# Nanobody replacements against the Pseudomonas protease inhibitor Inh

The surface that the nanobody covered on Inh, a protease inhibitor from Pseudomonas, was largely helical. It offered a nonpolar patch of tryptophan, alanine and methionine side chains, along with polar helix residues and a short charged loop. All structures and outcomes described here were predicted by a model, and none was checked by experiment.

Target sequence: MKKIIAALALSSTAAMAAPAPDVITRNLQAWAPLEVTLTNGTLQIITDENRVTDQIYQAVLGTGVCGSLWMNKGSWSGVKEVKVLNRHGRQGYVFEGGEADCVELGQLKGDASSAFILERTRWN

Starting nanobody: QVQLVESGGGLVQPRGSLRLSCAASGFTLSDLVVSWYRQAPGKEREMVSTIIVAKNNTNYSDSVKGRFTISRDNAKNTVYLHMNSLKPEDTAVYYCNAFPPLDNPWGQGTQVTVSS

A model of the two together, with the target as the first chain:
């Protein structure tokens, strides 16, 4: 009974959103996110942070999300933007880009990487 | 000056071991994400390992998982890449980098050569 109840509750929550690309989910395991989902082109990452700082956001987006392309081959089709949110799913940042932008980011050097990310960032 | 300096490369025999160092000066690594990359001649640079230094959480590419270990020494402000069971295909220049990015993120690197 506990397994059925827990599975149904988790299934209801998980069934509302599509699974994220495998290469991204595997690479994000190091951050131990509470949720990684893809809905209508939005990759949403719920972190276990009380507040997502600019530093946390850039690290998760750069080495976590984009780094999945730099570390292993895989497909990203369907990601148009990336949300990196706090543990409550309310505070954070949105990167207005997908796979092509991550490929470009991987070729940049120095402060250009941070500028590239921030130029494509909005508050959630 | 703010710098990340790679060292510890060299010539090794197949199945040998090396320990690379990524030492920071002018800033502290403990709140950053440090990654090791490598680039072989004629190939694109690839990320091989990442550590979230504050949490000591690590990740590895499929090509090195089980053979390489990334670690930190906060007292020395250094991240290491322990490379075991080395293969000729591991021959590359190895670089470390940190996020958020530094003013000069790609240094000279350290050459690792695994003789066939």
């Amino acid at each position: 009974m506990k397994k059925i109840i827990a599975a149904l509750a988790l299934s209801s929550t998980a069934a509302m959103a599509a699974p994220a690309p495998d290469v991204i989910t595997r690479n994000l395991q190091a951050w131990a996110p509470l949720e990684v989902t893809l809905t209508n082109g939005t990759l949403q990452i719920i972190t276990d942070e009380n507040r997502v700082t600019d530093q946390i956001y850039q690290a998760v987006l750069g080495t976590g999300v984009c780094g999945s392309l730099w570390m292993n081959k895989g497909s990203w089709s369907g990601v148009k933007e990336v949300k990196v949110l706090n543990r409550h799913g309310r505070q954070g940042y949105v990167f207005e880009g997908g796979e092509a932008d991550c490929v470009e980011l991987g070729q940049l050097k120095g402060d250009a990487s941070s500028a590239f990310i921030l130029e494509r960032t909005r508050w959630n | 000056q703010v710098q990340l300096v790679e060292s510890g490369g060299g010539l090794v025999q197949p199945r040998g071991s090396l320990r690379l160092s990524c030492a920071a000066s002018g800033f502290t690594l403990s709140d950053l994400v440090v990654s090791w990359y490598r680039q072989a001649p004629g190939k694109e640079r690839e990320m091989v390992s990442t550590i979230i230094v504050a949490k000591n959480n690590t990740n590895y590419s499929d090509s090195v998982k089980g053979r390489f270990t990334i670690s930190r020494d906060n007292a020395k402000n250094t991240v290491y890449l322990h490379m075991n069971s080395l293969k000729p295909e591991d021959t590359a220049v190895y670089y470390c980098n940190a996020f958020p990015p530094l003013d000069n993120p790609w240094g000279q690197g350290t050459q690792v050569t695994v003789s066939s």

Residues are numbered sequentially along each chain, not by an antibody scheme. At the start, the binder's CDR2 lay against target Asn27, Ala30 and Trp31, while its framework Met47 met target Trp70 and Met71. In CDR3, Phe99 rested on the target helix bearing Ala59 and Thr63, and the remaining loop reached target Gln55 and the stretch from Gly110 to Ser114. Each variant was made from, and compared with, the best design so far, called the reference.

## Thr58→Ile + Pro100→Met + Leu102→Met

The variant Thr58→Ile + Pro100→Met + Leu102→Met ranked far worse than the starting reference. Binder Pro100 had rested against target Gln55, whereas Thr58 and Leu102 had only grazed target Ala30 and Asp111. The model could not place the variant reliably. Exchanging a rigid proline for flexible methionine may have loosened CDR3, but the replacements could not be judged separately.

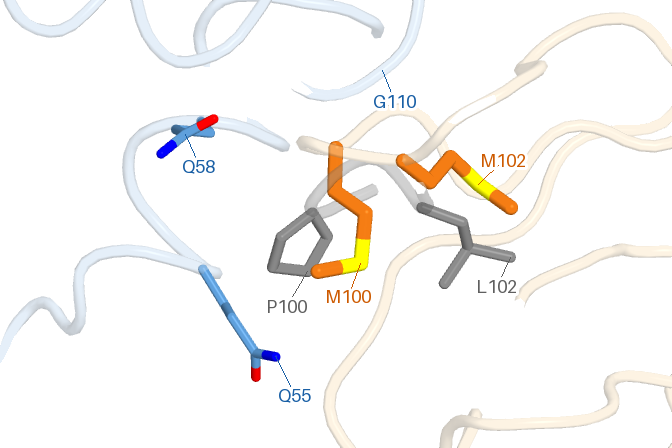
Pro100→Met and Leu102→Met near target Gln55, Gln58 and Gly110, with old side chains gray, new ones orange and target residues blue. In every panel, a dashed line is a polar contact in that particular model; some don't hold up in repeat predictions, and the text doesn't count them.

## Pro100→Asn

On its own, Pro100→Asn was predicted to be strongly deleterious. A polar amide replaced the ring that had touched target Gln55, and no dependable binding mode emerged. Proline restricts the backbone, so this particular CDR3 sequence may have relied on it for its shape.

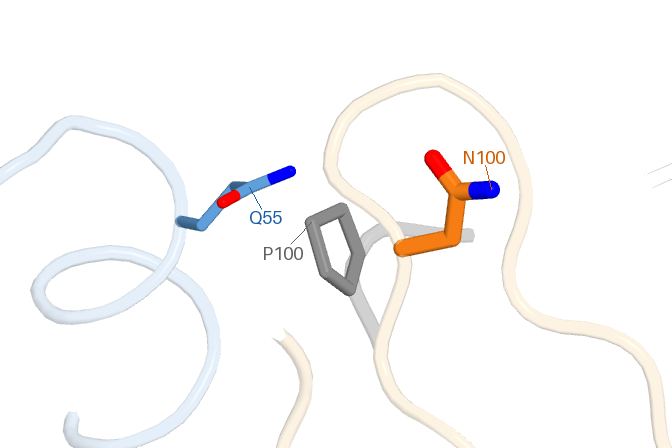
Pro100→Asn beside target Gln55.

## Ile52→Trp + Asn57→Val

With Ile52→Trp + Asn57→Val, the nanobody was far less likely to bind, by the model. Binder Ile52 had fitted against target Ala30 and Trp31, and binder Asn57 had hydrogen-bonded to that alanine's backbone. The new complex was uncertain. Valine has no side-chain group for that bond, and tryptophan may have been too bulky; either could have caused the drop.

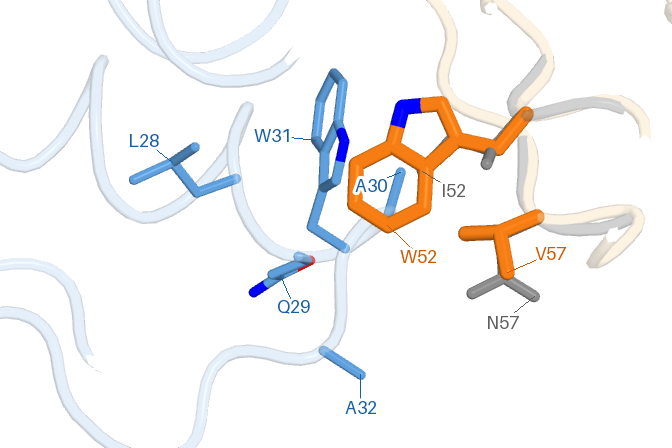
Ile52→Trp + Asn57→Val laid onto the reference pose, near target Gln29, Ala30 and Trp31.

## Pro100→Ala

Pro100→Ala ranked far worse. Where proline had met target Gln55, no trustworthy position could be assigned to alanine. Since a small nonpolar residue fared as poorly as asparagine, loss of the ring seemed a likelier problem for the starting loop than added polarity.

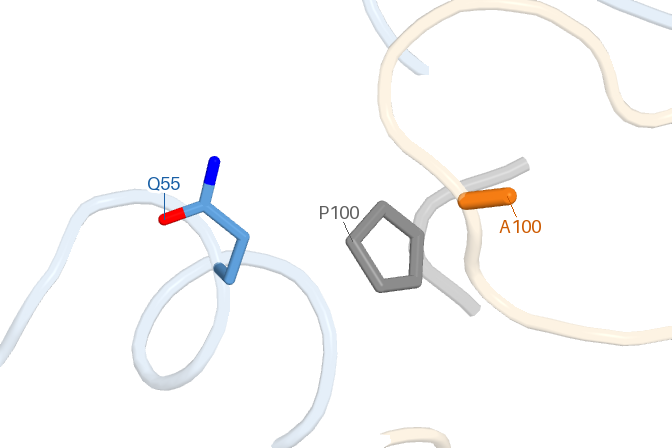
Pro100→Ala superimposed on the reference pose, with target Gln55.

## Val33→Leu + Thr50→Ala + Phe99→Gly

The model rated Val33→Leu + Thr50→Ala + Phe99→Gly much less likely to bind and found no convincing complex. Binder Val33 had touched target Trp31, Ala59 and Thr63, binder Phe99 had covered target Ala59, Gly62 and Thr63, and binder Thr50 had made only faint contact. Removing the aromatic ring plausibly left the helix uncovered, although that replacement was not isolated.

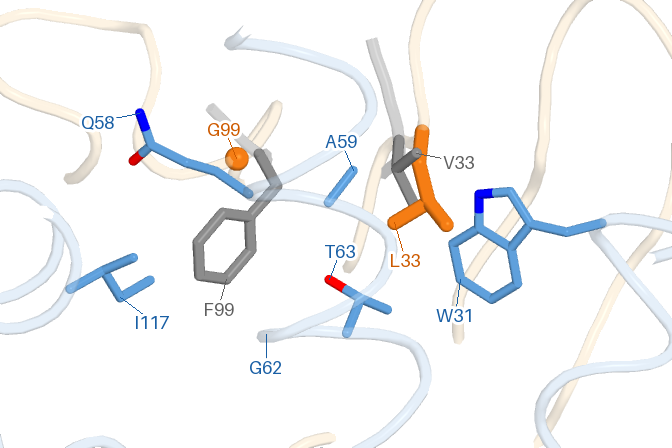
Val33→Leu and Phe99→Gly among target Trp31, Ala59, Gly62 and Thr63.

## Ile52→Val + Pro100→Asn

Ile52→Val + Pro100→Asn was predicted to be highly deleterious, leaving the binder's placement unresolved. Valine shortened the side chain that had met target Ala30 and Trp31, and the proline beside target Gln55 was gone. Because Pro100→Asn alone had already caused a large drop in this reference, little could be learned about valine.

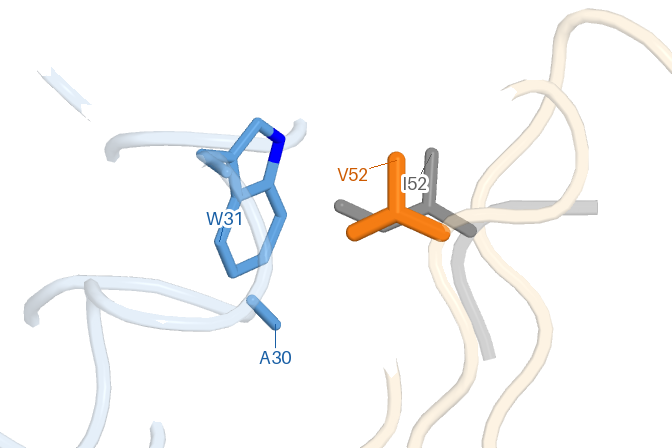
Ile52→Val next to target Ala30 and Trp31.

## Asn59→Thr + Phe99→Tyr + Asp103→Leu

The combination Asn59→Thr + Phe99→Tyr + Asp103→Leu ranked far worse and could not be docked with confidence. It removed a possible repulsion between binder Asp103 and target Asp111, but also the amide that had hydrogen-bonded to target Asn27. It further added a hydroxyl to the ring that had lain on target Gly62. Any electrostatic relief was apparently outweighed.

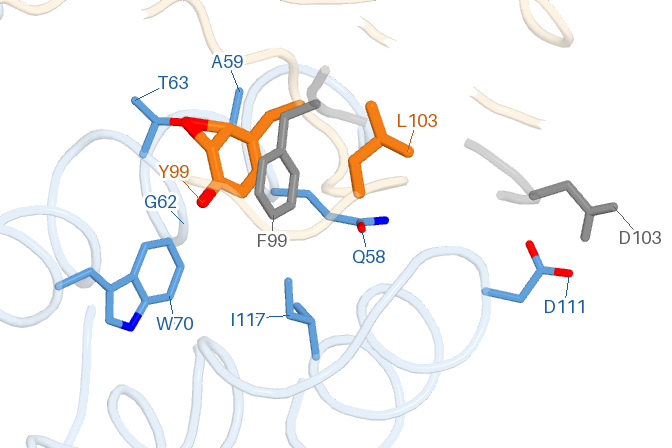
Phe99→Tyr and Asp103→Leu with target Ala59, Gly62, Thr63 and Asp111.

## Pro105→Thr

Pro105→Thr made binding less likely, by the model. Proline had leaned on target Gly110, whereas threonine found no lasting partner. The salt bridge from binder Lys55 to target Glu49 also disappeared, as did contact between binder Pro101 and target Ser113. The ring may have helped seat CDR3 against the target loop.

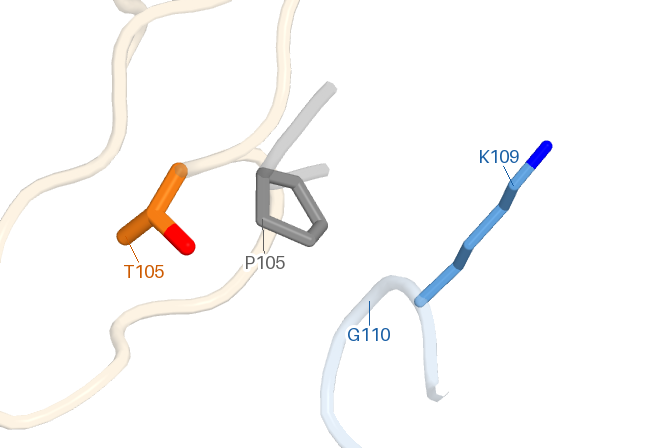
Pro105→Thr beside target Lys109 and Gly110.

## Asn59→Ser

Asn59→Ser ranked far worse. Asparagine had hydrogen-bonded to both the side chain and backbone of target Asn27; the shorter serine bonded to the backbone of target Ala30 instead. The nanobody shifted, and its Met47 lost its backbone hydrogen bond and packing with target Trp70. This suggested that the amide helped hold the wider interface in register.

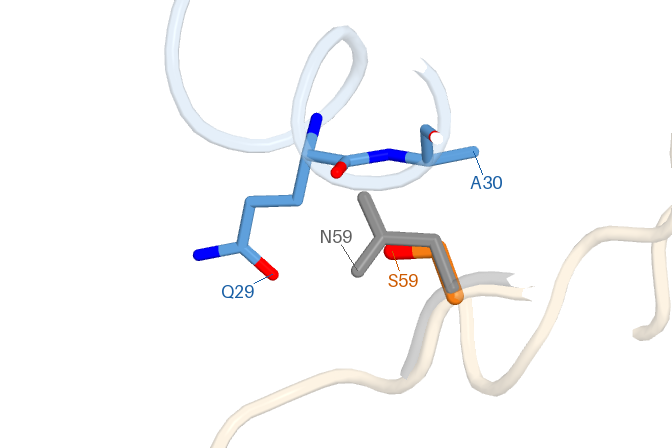
Asn59→Ser near target Gln29 and Ala30, with the old binder laid onto the new pose.

## Thr50→Ile

Thr50→Ile was predicted to be neutral and was not kept. Threonine had scarcely reached target Trp31 and Met71, while isoleucine nestled against both and against target Thr63. However, binder Asn59 lost its bond to the backbone of target Asn27, and binder Val33 left target Ala59. The gains and losses may have cancelled.

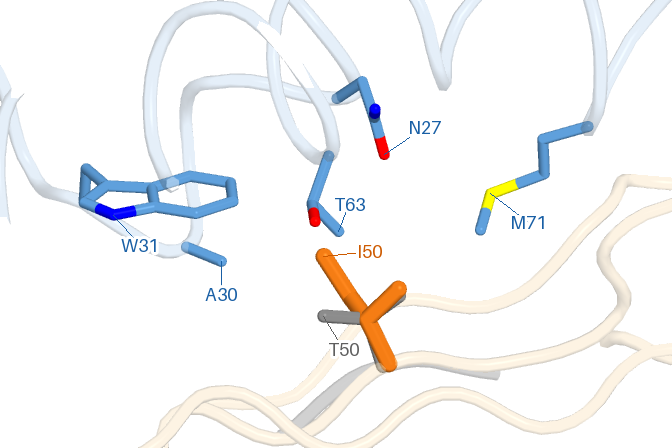
Thr50→Ile among target Trp31, Thr63 and Met71.

## Ile52→Met

The Ile52→Met variant ranked worse. Methionine retained contact with target Trp31 but not Ala30, and binder Val33 and Pro101 lost contact with target Ala59 and Ser114, respectively. The compact, branched isoleucine seemed to suit this spot better than a longer, flexible chain.

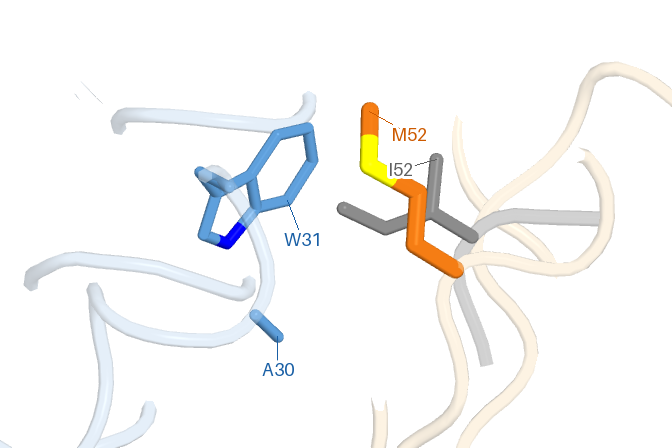
Ile52→Met beside target Ala30 and Trp31.

## Ser35→Glu + Ile52→Leu + Phe99→Gly

For Ser35→Glu + Ile52→Leu + Phe99→Gly, the prediction was strongly deleterious, with no credible arrangement of the complex. Binder Ser35 had just brushed target Thr63, so glutamate may have brought charge into a cramped site. Leucine altered the branching beside target Trp31, and the binder again lacked its Phe99 ring. Their separate costs remained unknown.

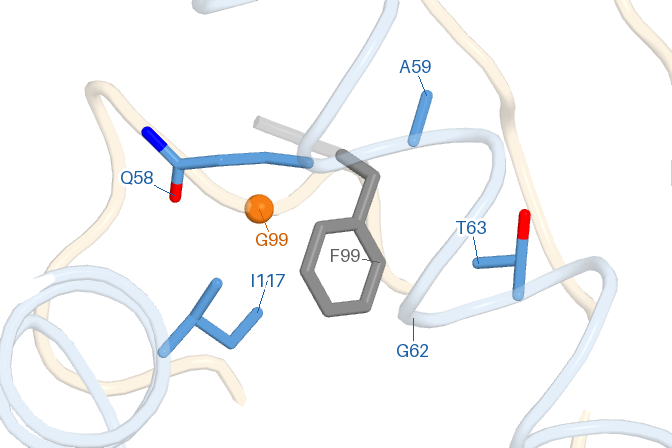
Phe99→Gly laid onto the reference pose, facing target Ala59, Gly62 and Thr63.

## Leu102→Val

Leu102→Val was less likely to bind, by the model. Leucine had only skimmed target Asp111, and valine made no persistent contact, so local contacts explained little. Elsewhere, binder Asp62 and Pro101 lost packing with target Asn72 and Ser114, although binder Phe99 gained some with target Gln58 and Ile117.

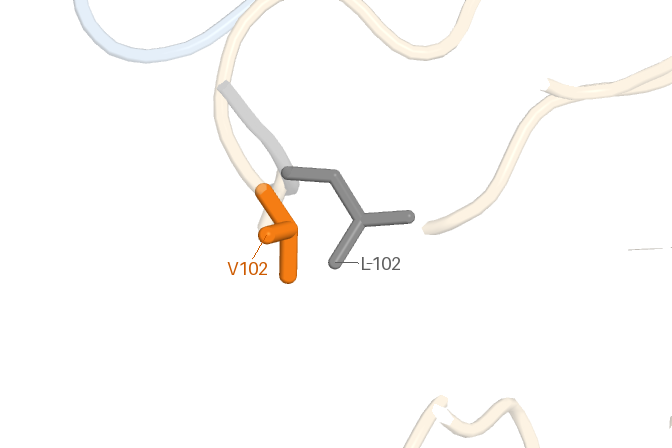
Leu102→Val, with no target residue near enough to be drawn.

## Thr50→Met

Thr50→Met ranked better and became the new reference. Methionine settled against target Trp31 and Met71, which threonine had hardly touched. Binder Asn59 gained packing with target Asn27, and binder Phe99 with target Gln58, though binder Val33 and Met47 gave up some contacts. Isoleucine had reached the same patch without benefit, so hydrophobicity alone seemed insufficient; an unbranched chain may have filled the space more comfortably.

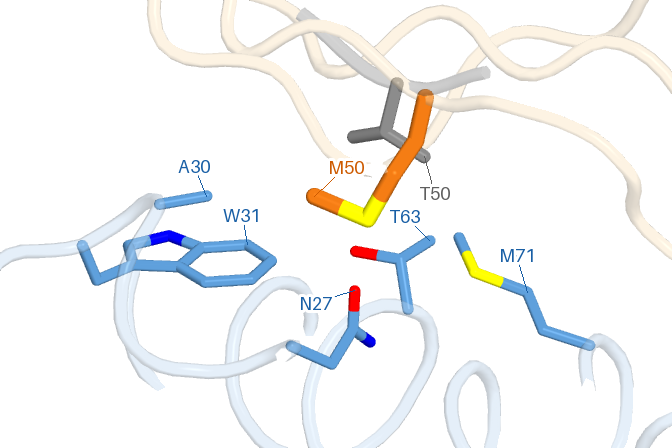
Thr50→Met among target Asn27, Trp31, Thr63 and Met71.

## Val33→Phe

Added to the Met50 reference, Val33→Phe was predicted to be severely deleterious. Valine had sat against target Thr63, and with phenylalanine the model no longer settled on a binding mode. The space beside the helix was probably too small for an aromatic ring.

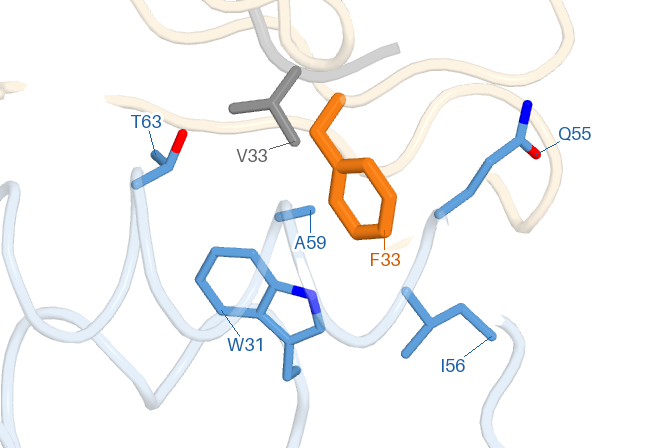
Val33→Phe near target Trp31, Ala59 and Thr63.

## Asn59→Lys

Asn59→Lys ranked far worse. Asparagine had hydrogen-bonded to target Asn27 and also touched target Met71, while the lysine variant had no reliable placement. Lysine cannot reproduce an amide's paired donor and acceptor, and its charge may have been unwelcome near target Arg26. Together with serine, it pointed to a specific preference for asparagine.

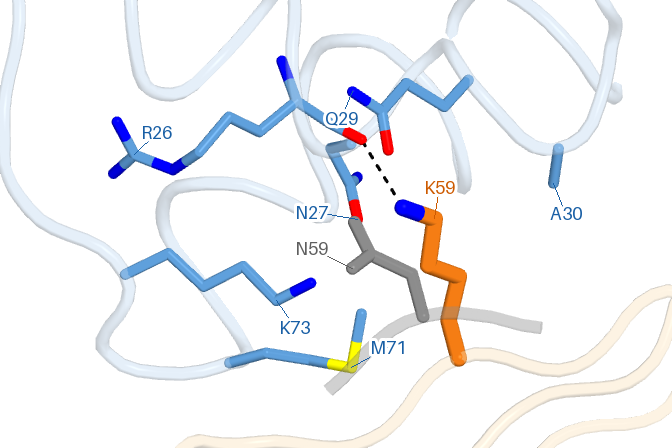
Asn59→Lys near target Arg26, Asn27 and Met71.

## Pro100→Asn + Leu102→Gly + Asp103→Lys

Pro100→Asn + Leu102→Gly + Asp103→Lys was more likely to bind, by the model, and joined Met50 in the reference. Binder Asn100 had no stable target contact, but neighbouring Pro101 now lay against target Gln55 and Gln58, and binder Asn104 hydrogen-bonded to target Ser113. Binder Gly102 and Lys103 only brushed target Asp111, so relief of the acid–acid repulsion was more plausible than a new salt bridge.

Pro100→Asn had been strongly deleterious alone in the starting design. Here, glycine may have allowed a loop shape that no longer needed that proline, though Met50 was also present and no single replacement could be credited.

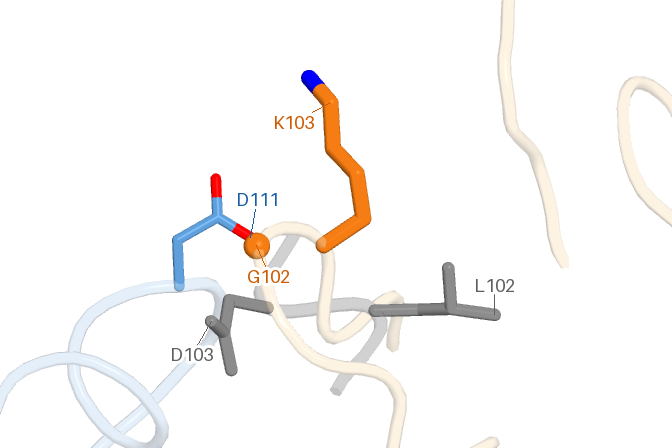
Asp103→Lys and Leu102→Gly near target Asp111, with the old binder laid onto the new pose.

## Asn56→Gly + Pro101→Gly

Asn56→Gly + Pro101→Gly was predicted to be beneficial and was carried forward. Binder position 56 had no lasting target contact before or after. Binder Pro101 had rested on target Asp54, Gln55 and Gln58, whereas Gly101 hydrogen-bonded through its backbone to target Gln58 and Ser114. Glycine has the backbone NH that proline lacks and may have allowed a closer approach.

Elsewhere, binder Arg45 and Asn59 gained bonds to the backbones of target Leu108 and Asn27, respectively, while binder Phe99 left target Ile117. The contribution of each glycine was not separated.

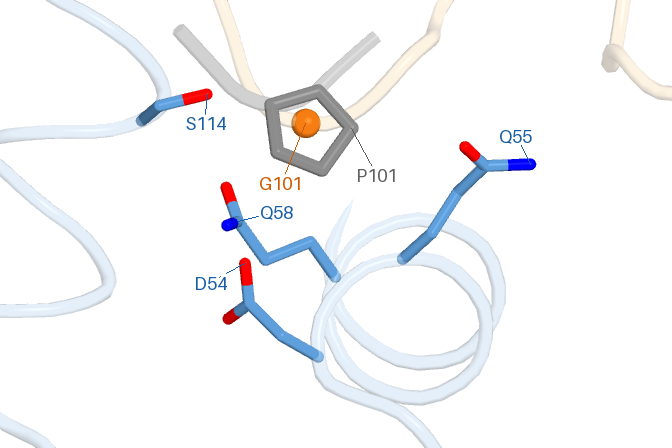
Pro101→Gly among target Asp54, Gln55, Gln58 and Ser114.

## The final design

The best design carried Thr50→Met + Asn56→Gly + Pro100→Asn + Pro101→Gly + Leu102→Gly + Asp103→Lys. It ranked far better than the start, and its interface was predicted with confidence.

Final nanobody: QVQLVESGGGLVQPRGSLRLSCAASGFTLSDLVVSWYRQAPGKEREMVSMIIVAKGNTNYSDSVKGRFTISRDNAKNTVYLHMNSLKPEDTAVYYCNAFNGGKNPWGQGTQVTVSS

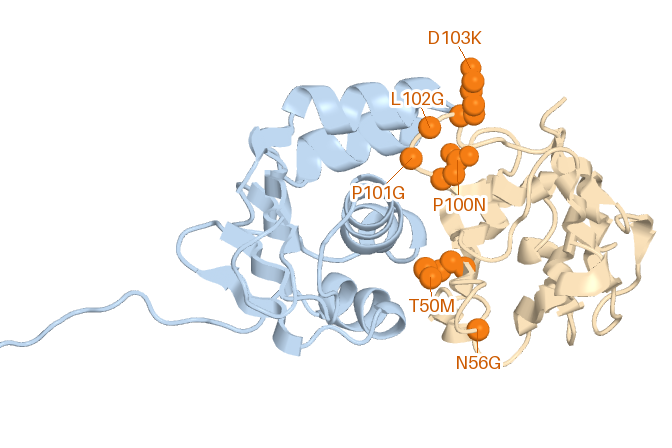
The whole final complex, with the target pale blue, the binder pale orange and side chains that differ from the start as orange spheres.

## What the predictions favored

Around target Asn27, Ala30 and Trp31, the predictions favored a closely fitted CDR2: flexible, nonpolar Met50, branched Ile52, and the hydrogen-bonding amides of Asn57 and Asn59. The binder's small Val33 and aromatic Phe99 covered the helix around target Thr63. Framework contacts were never varied but featured in the final interface, including binder Met47 on target Trp70 and Met71, and a salt bridge from binder Asp62 to target Arg26.

Toward target Gln58, Asp111 and Ser114, the predictions favored a CDR3 that hydrogen-bonded through its backbone, with glycines at 101 and 102 and no acid at 103, although these features arrived in combinations. Binder Asn104 added bonds to target Gly110 and Ser114.

The binder changes to avoid, by the model, were an aromatic ring at 33, methionine at 52, serine or lysine at 59, valine at 102 and threonine at 105. Every variant lacking Phe99 also ranked far worse, though each carried other replacements. Removing Pro100 alone was disfavored, and was tolerated only in the Met50 design with its loop neighbours changed as well.